This is the DnaJ (Hsp40) homolog, subfamily C, member 24, from *Danio*: MADYNAPQKDWYLILGACPTDDLQVLKQKYQKLVLMFHPDKQRPDVSEEEAEQHLQRFIDIDQAWKILSNEESRNEYNLQLRACELKQSWPVDAHITLDDMNWDYETECYSYTCRCGGEFILEKDETQEVETVVCCDSCSLSIEVKKGT

And this is the starting design, a 92-residue minibinder: SEEEERVERMIVSQMRAARERVRKEYDDPLVDMMFYLFEKLILKVARRKMEEIYRKFSGKERKKAIRKLHKMLGRMIQDIFIMIALAMERLQ

Structure prediction before any mutation:
Amino acid sequence: MADYNAPQKDWYLILGACPTDDLQVLKQKYQKLVLMFHPDKQRPDVSEEEAEQHLQRFIDIDQAWKILSNEESRNEYNLQLRACELKQSWPVDAHITLDDMNWDYETECYSYTCRCGGEFILEKDETQEVETVVCCDSCSLSIEVKKGT
Amino acid sequence: SEEEERVERMIVSQMRAARERVRKEYDDPLVDMMFYLFEKLILKVARRKMEEIYRKFSGKERKKAIRKLHKMLGRMIQDIFIMIALAMERLQ
């Protein structure tokens, strides 16, 4: 329960399902997708790329079912989703880009001045994501930093 | 020191903001008690870590270590917010 980051895949979306669907509905959606994407149903005349996409869809469908069909793992996944929703609900004071920040060559980080007099610091290794929320080092304000556009 | 005061101000400010956000959804004195206890814990952790940083590092390396501590503390506070919010949802 210590991992509040977004899960790597949206298992409900992969099954075409809703978090409110009961197990019977989930099973029906899973079974329908298995029939559609099972390797035995793959046409032999498709390209290598199309065959790989079909296999990947089947693997994802099977993985989604493994997570969502077990009550314990489903509850853990749902808690992870809710935790991510709560994390994303934190209000941000501004939306800026990396270009709006100042680069410090000595400490290898980006900085942006907070209206409280403190700073928002973004480490170099934190710039890999498209969007990052950064908290002030002195108060409760946050900003959202987008990878350049 | 000035940096120690800044870290403690950040903790108090962020914990207060987190508490107010949970109180907005769940008007329950349990929320206040949980945030009070966790705030004391985080302040204690921060003081211990600051003492270690001042003992182990100086100059630029100390500045970098303090920045990493700010990031760690911010994540801890966010995790505490999420944990308390989830706990209150389950109690409702």

Every structure here is a computed model, and every outcome is a predicted change in binding, not a measured one.

The first variant carries one substitution, R to I at position 21, in the binder's helix 1. It is expected to be a stronger binder than the starting design, so it becomes the reference. The arginine hydrogen-bonds to the target's S89 and lies against W90 and P91. The isoleucine keeps only W90. My inference is that a greasy side chain suits that tryptophan well enough to make up for the lost polar contact.

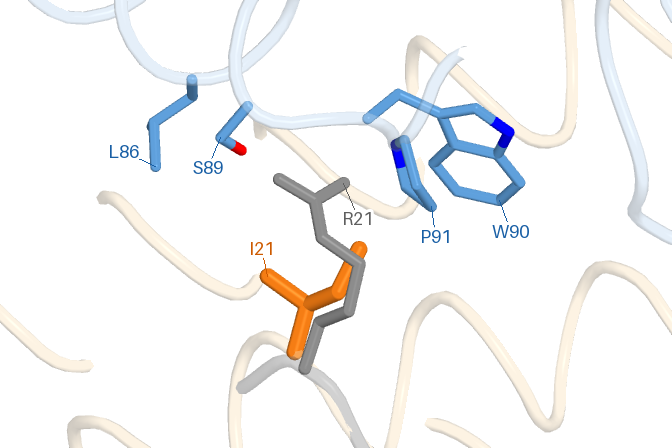
Close-up of R21I, with the old side chain in gray, the new one in orange, and target residues L86, S89, W90 and P91 in blue. The close-ups each come from a single predicted structure, whose polar contacts are dashed; the text counts only contacts that most of the models share.

Next, four substitutions together: A to F at position 17, I to A at 21, R to K at 67, and A to G at 85. This variant is expected to be a much weaker binder, and the reference stays. In helix 1, F17 reaches W90, P91 and S140 of the target, while A21 loses W90. In helix 3, K67 gives up the arginine's hydrogen bonds to T107 and its salt bridge with E123, pairing with D104 and E119 instead. G85 all but loses the target's L86. The bulk of F17 may be hard to accommodate, but nothing here separates the four.

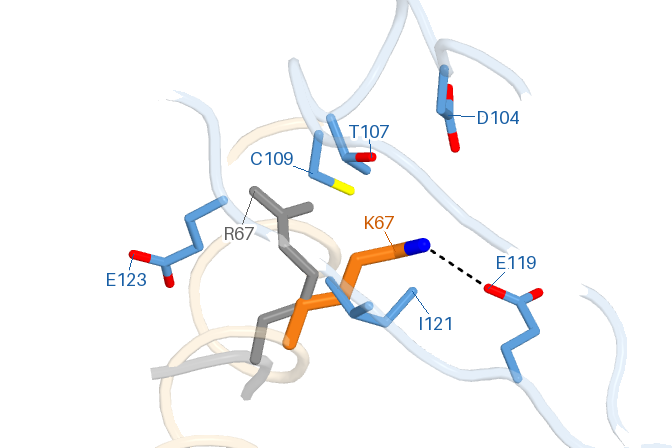
Close-up of R67K, with target residues D104, T107, C109, E119, I121 and E123.

Now a single substitution, F to Y at position 81 in helix 3. The prediction is a binder about as strong as the reference, which stays in place. The phenylalanine sits against L86 and W90 of the target. Tyrosine holds both and adds hydrogen bonds to S89 and to the backbone of L86. The aromatic ring is common to both, which may be why so little changes.

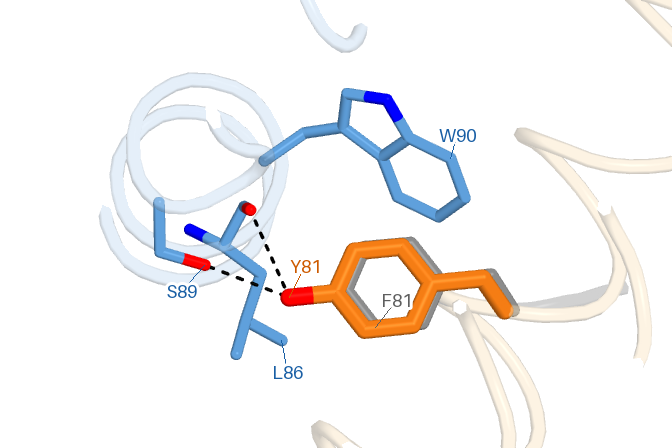
Close-up of F81Y, with target residues L86, S89 and W90.

Another set of four: S to A at position 13, E to N at 25, R to L at 67, and A to Q at 85. It is expected to bind about as well as the reference, and is not carried forward. A13 loses the serine's hydrogen bonds to the target's S140 but still touches C139 and S140. N25 drops a salt bridge with R82. L67 loses the polar contacts to T107 and E123, yet stays against I121 and E123. Q85 keeps the target's L86. Leucine's greasy contact with I121 may offset some of the lost polarity.

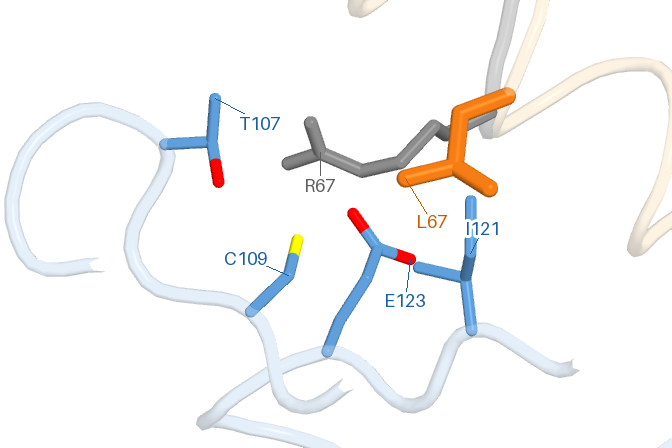
Close-up of R67L, with target residues T107, C109, I121 and E123.

The next variant combines Q to Y at position 14, R to K at 55, M to K at 76, and E to M at 89. It is expected to be a much weaker binder, so the reference holds. Q14, in helix 1, hydrogen-bonds to the backbone of the target's C136 and C139; Y14 makes neither bond and sits against W90 and C135. M89, in helix 3, loses the glutamate's salt bridge with R82 but touches L79, R82 and A83. Positions 55 and 76 don't meet the target. The lost hydrogen bonds at position 14 are a plausible cost, not a proven one.

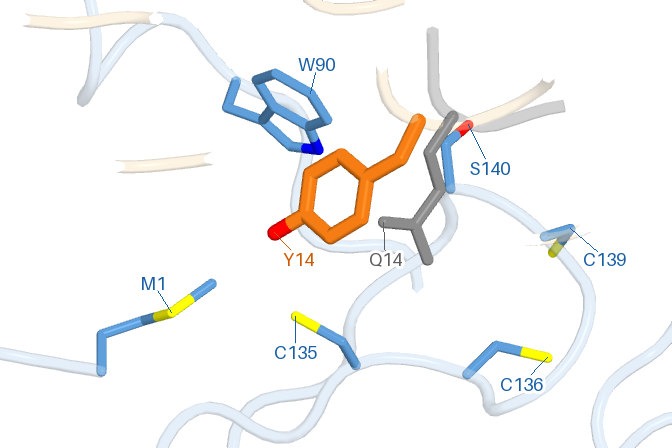
Close-up of Q14Y, with target residues M1, W90, C135, C136, C139 and S140.

Then R to G at position 9, D to Q at 79, A to P at 85, and E to Y at 89. This one should bind about as strongly as the reference, which remains. Positions 9 and 79 are at the fringe, grazing the target's S138 and Y4 before and after. P85 still meets the target's L86. Y89 loses the salt bridge with R82 but lies against R82 and L79, and that new contact may compensate.

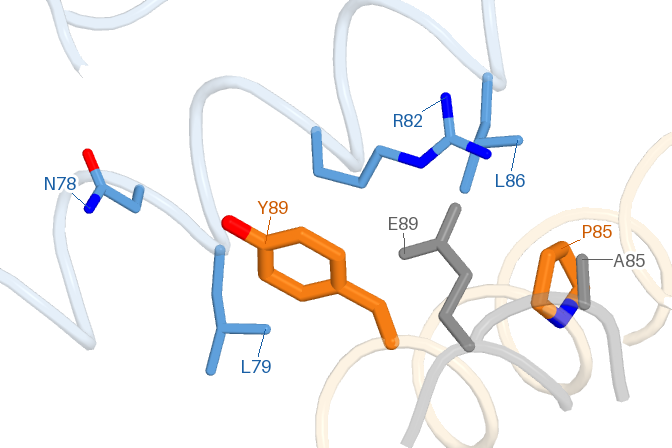
Close-up of E89Y and A85P, with target residues N78, L79, R82 and L86.

Back to position 81, alone this time: F to A. The variant is expected to be a weaker binder, and the reference stays. Alanine still touches W90 but no longer reaches the target's L86. With the ring gone, there is simply less surface to bury, which is my likely reason.

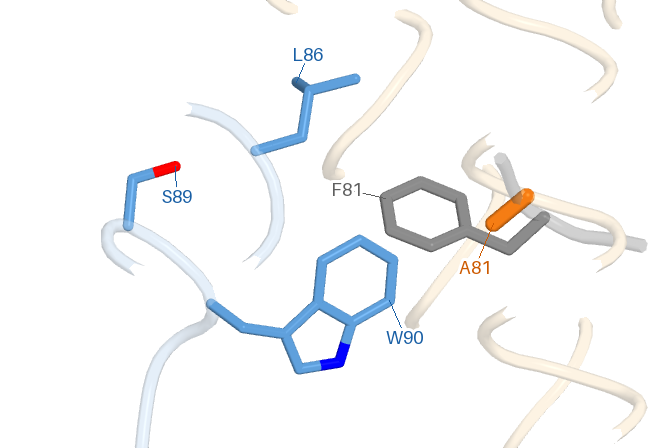
Close-up of F81A, with target residues L86, S89 and W90.

Four again: Q to N at position 14, Y to H at 26, D to F at 79, and I to M at 82. Predicted binding is weaker, so nothing carries over. N14 keeps its hydrogen bond to the backbone of C139 but loses the one to C136, perhaps because its side chain is shorter. H26, in a loop, leaves the edge of R82. F79 gains M1 and Y4, while M82 trades L86 and K87 of the target for Y4. The set can't be untangled.

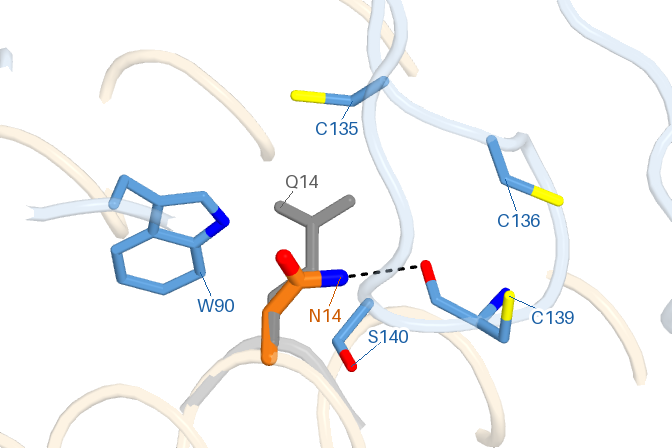
Close-up of Q14N, with target residues W90, C135, C136, C139 and S140.

One substitution now, K to Y at position 63 in helix 3. It is expected to be neither stronger nor weaker to any clear degree, and the reference stands. The lysine rests against the target's T107, and the tyrosine has no steady contact at all. That single contact seems to matter little.

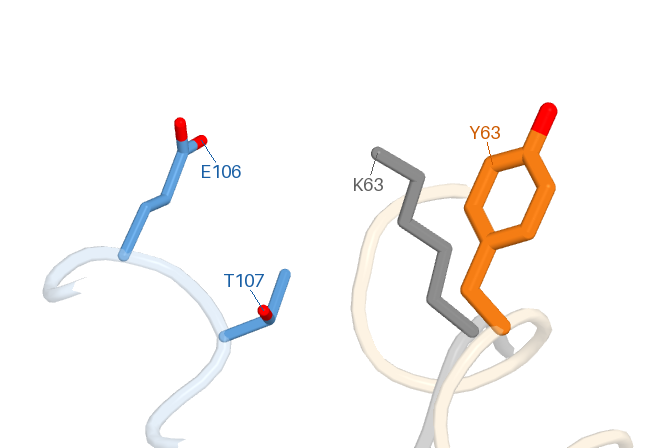
Close-up of K63Y, with target residues E106 and T107.

Another single substitution: L to T at position 86, near the end of helix 3. Predicted strength is about the same, and the reference is kept. The binder's L86 lies against R82 and L86 of the target; T86 only grazes A83. The smaller, more polar side chain gives up greasy contact without a clear predicted penalty, and the contacts don't explain why.

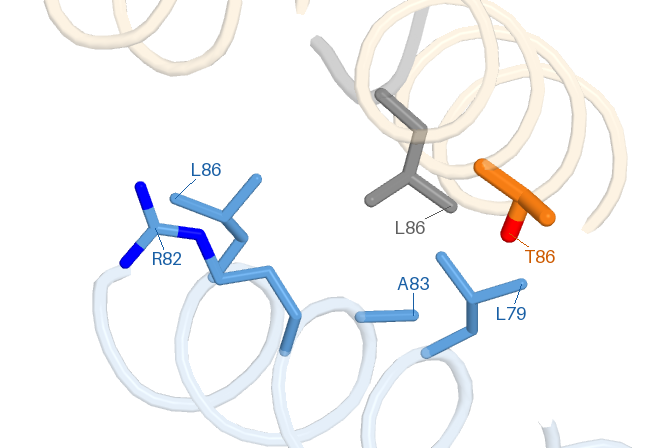
Close-up of L86T, with target residues L79, R82, A83 and L86.

Next come S to L at position 13, Q to M at 14, A to I at 18, and L to P at 86. Together they are expected to make a much weaker binder, and the reference stays. L13 keeps C139 but not the hydrogen bonds to S140. M14 touches W90, C135 and S140, yet makes no hydrogen bond to the backbone of C136 or C139. I18 still meets W90, and P86 only grazes L79. Methionine can't replace glutamine's polar contacts, which may be part of the cost.

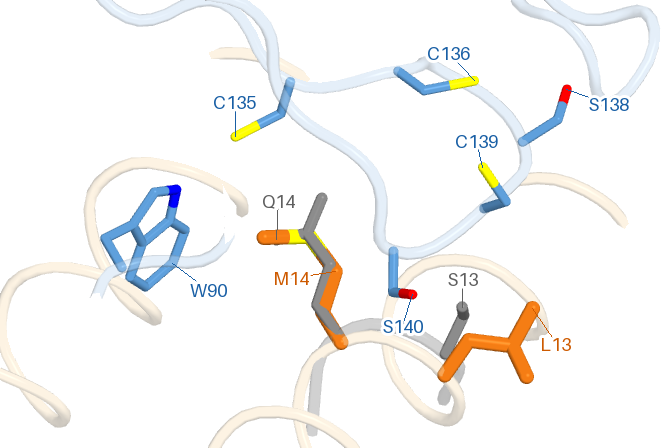
Close-up of Q14M and S13L, with target residues W90, C135, C136, S138, C139 and S140.

This variant has Q to R at position 14, I to R at 21, G to P at 74, and Q to M at 78. It is expected to be a stronger binder, and all four substitutions carry forward into the new reference. R14 hydrogen-bonds to S142 and to the backbone of S140 and L141. R21, the original residue restored, bonds to S89 and lies against W90 and P91. In helix 3, P74 gains contact with C135, and M78 adds K87 to W90. Arginine's length and polarity may suit the backbone-rich patch at position 14, but the credit belongs to the set.

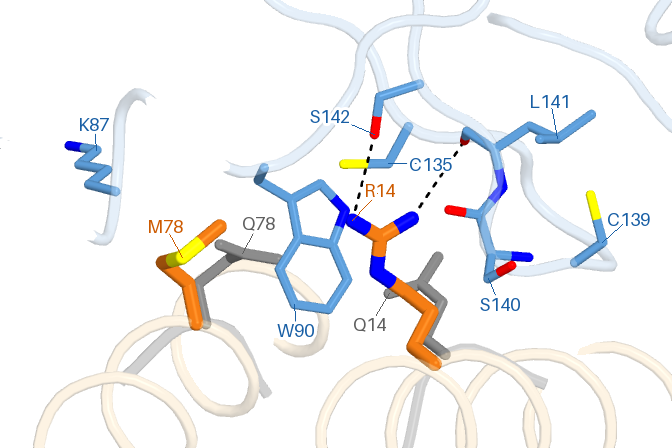
Close-up of Q14R and Q78M, with target residues K87, W90, C135, C139, S140, L141 and S142.

Against this reference, the next variant has L to F at position 37, F to Y at 57, F to Y at 81, and A to M at 85. It is expected to bind about as well, and the reference stays. Positions 37 and 57 don't touch the target. Y81 keeps W90 but loses the target's L86, which M85 still meets. The retained aromatic ring may help hold things level.

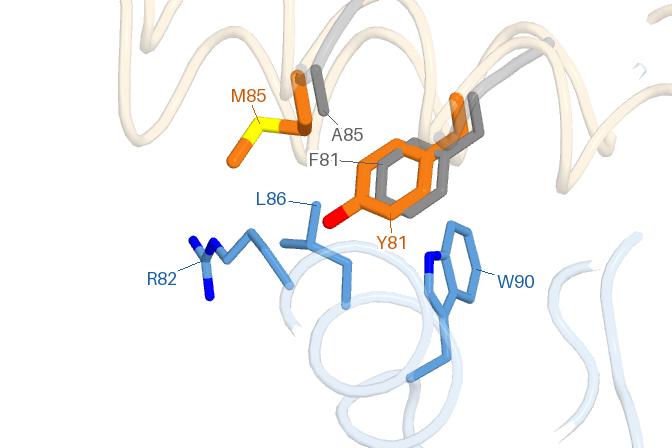
Close-up of F81Y and A85M, with target residues R82, L86 and W90.

Now S to Q at position 13, A to G at 17, F to Y at 81, and L to V at 86. This is expected to be a weaker binder, and the reference is unchanged. Q13 and Y81 keep their partners. G17 nearly loses W90, and V86 holds L79 but not R82 or L86 of the target. Less greasy surface at 17 and 86 may contribute, though neither is isolated.

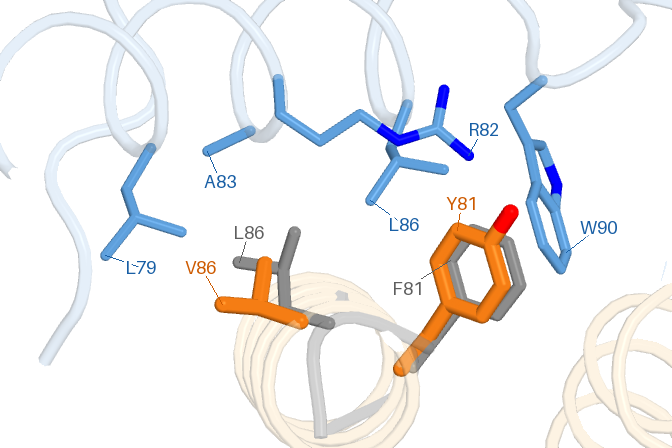
Close-up of L86V and F81Y, with target residues L79, R82, A83, L86 and W90.

Then R to H at position 6, K to R at 71, F to I at 81, and E to Y at 89. The variant is expected to be a much weaker binder, and the reference stays. In the reference, R6 lies against D137 and S138, K71 forms a salt bridge with E126 and bonds to the backbone of I121, F81 meets L86 and W90, and E89 pairs with R82. The model of the variant doesn't settle on a reliable placement, so its new contacts can't be read, and the cause stays open.

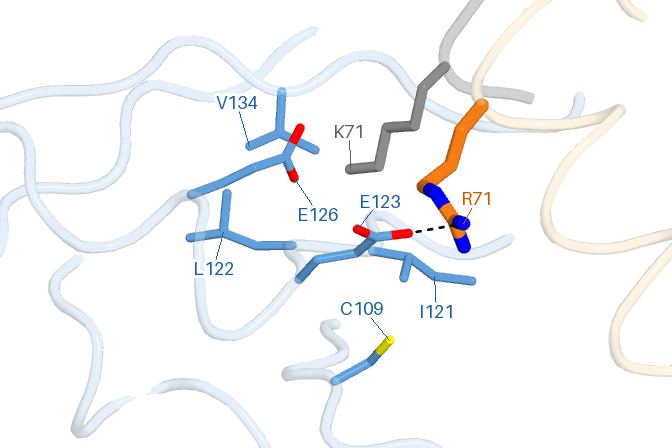
Close-up of K71R, with target residues C109, I121, L122, E123, E126 and V134.

The best design overall is the one with R14, R21, P74 and M78, predicted to be a much stronger binder than the starting design: SEEEERVERMIVSRMRAARERVRKEYDDPLVDMMFYLFEKLILKVARRKMEEIYRKFSGKERKKAIRKLHKMLPRMIMDIFIMIALAMERLQ

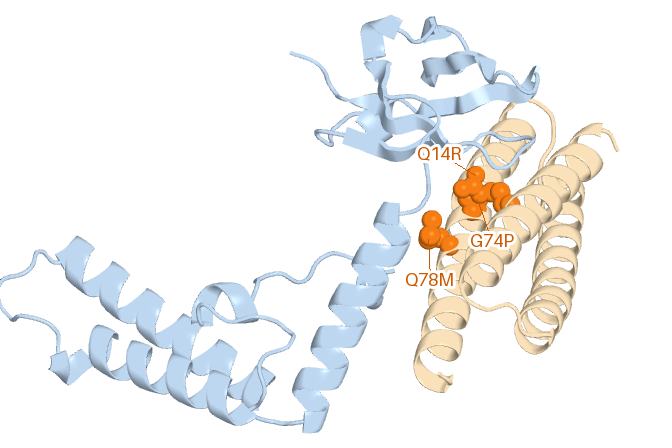
The whole final complex, with the target in pale blue, the binder in pale orange, and the side chains that differ from the start as orange spheres.

So what do the predictions favor against this target? Helices 1 and 3 carry the interface. At position 81, keep an aromatic ring against L86 and W90: tyrosine alone changes little, while alanine alone is weaker. At position 14, favor a long polar side chain that can hydrogen-bond around C136 to S142. Arginine appears in the stronger set, and asparagine, tyrosine and methionine only in weaker ones, always with other changes.

Position 21 is less settled. Isoleucine helps on its own, yet arginine returns in the best set, and both touch W90. At 17, small alanine is the safe choice, since phenylalanine and glycine both appear in weaker sets. Keeping K71 near E126 and R6 near D137 makes sense by charge, but their changes were never tested alone.

Other places look forgiving. Position 63 can lose its contact, threonine is tolerated at 86, and 85 accepts glutamine, proline or methionine within sets that hold level. What to avoid, then, is stripping the ring from 81 or trading away the polar reach at 14.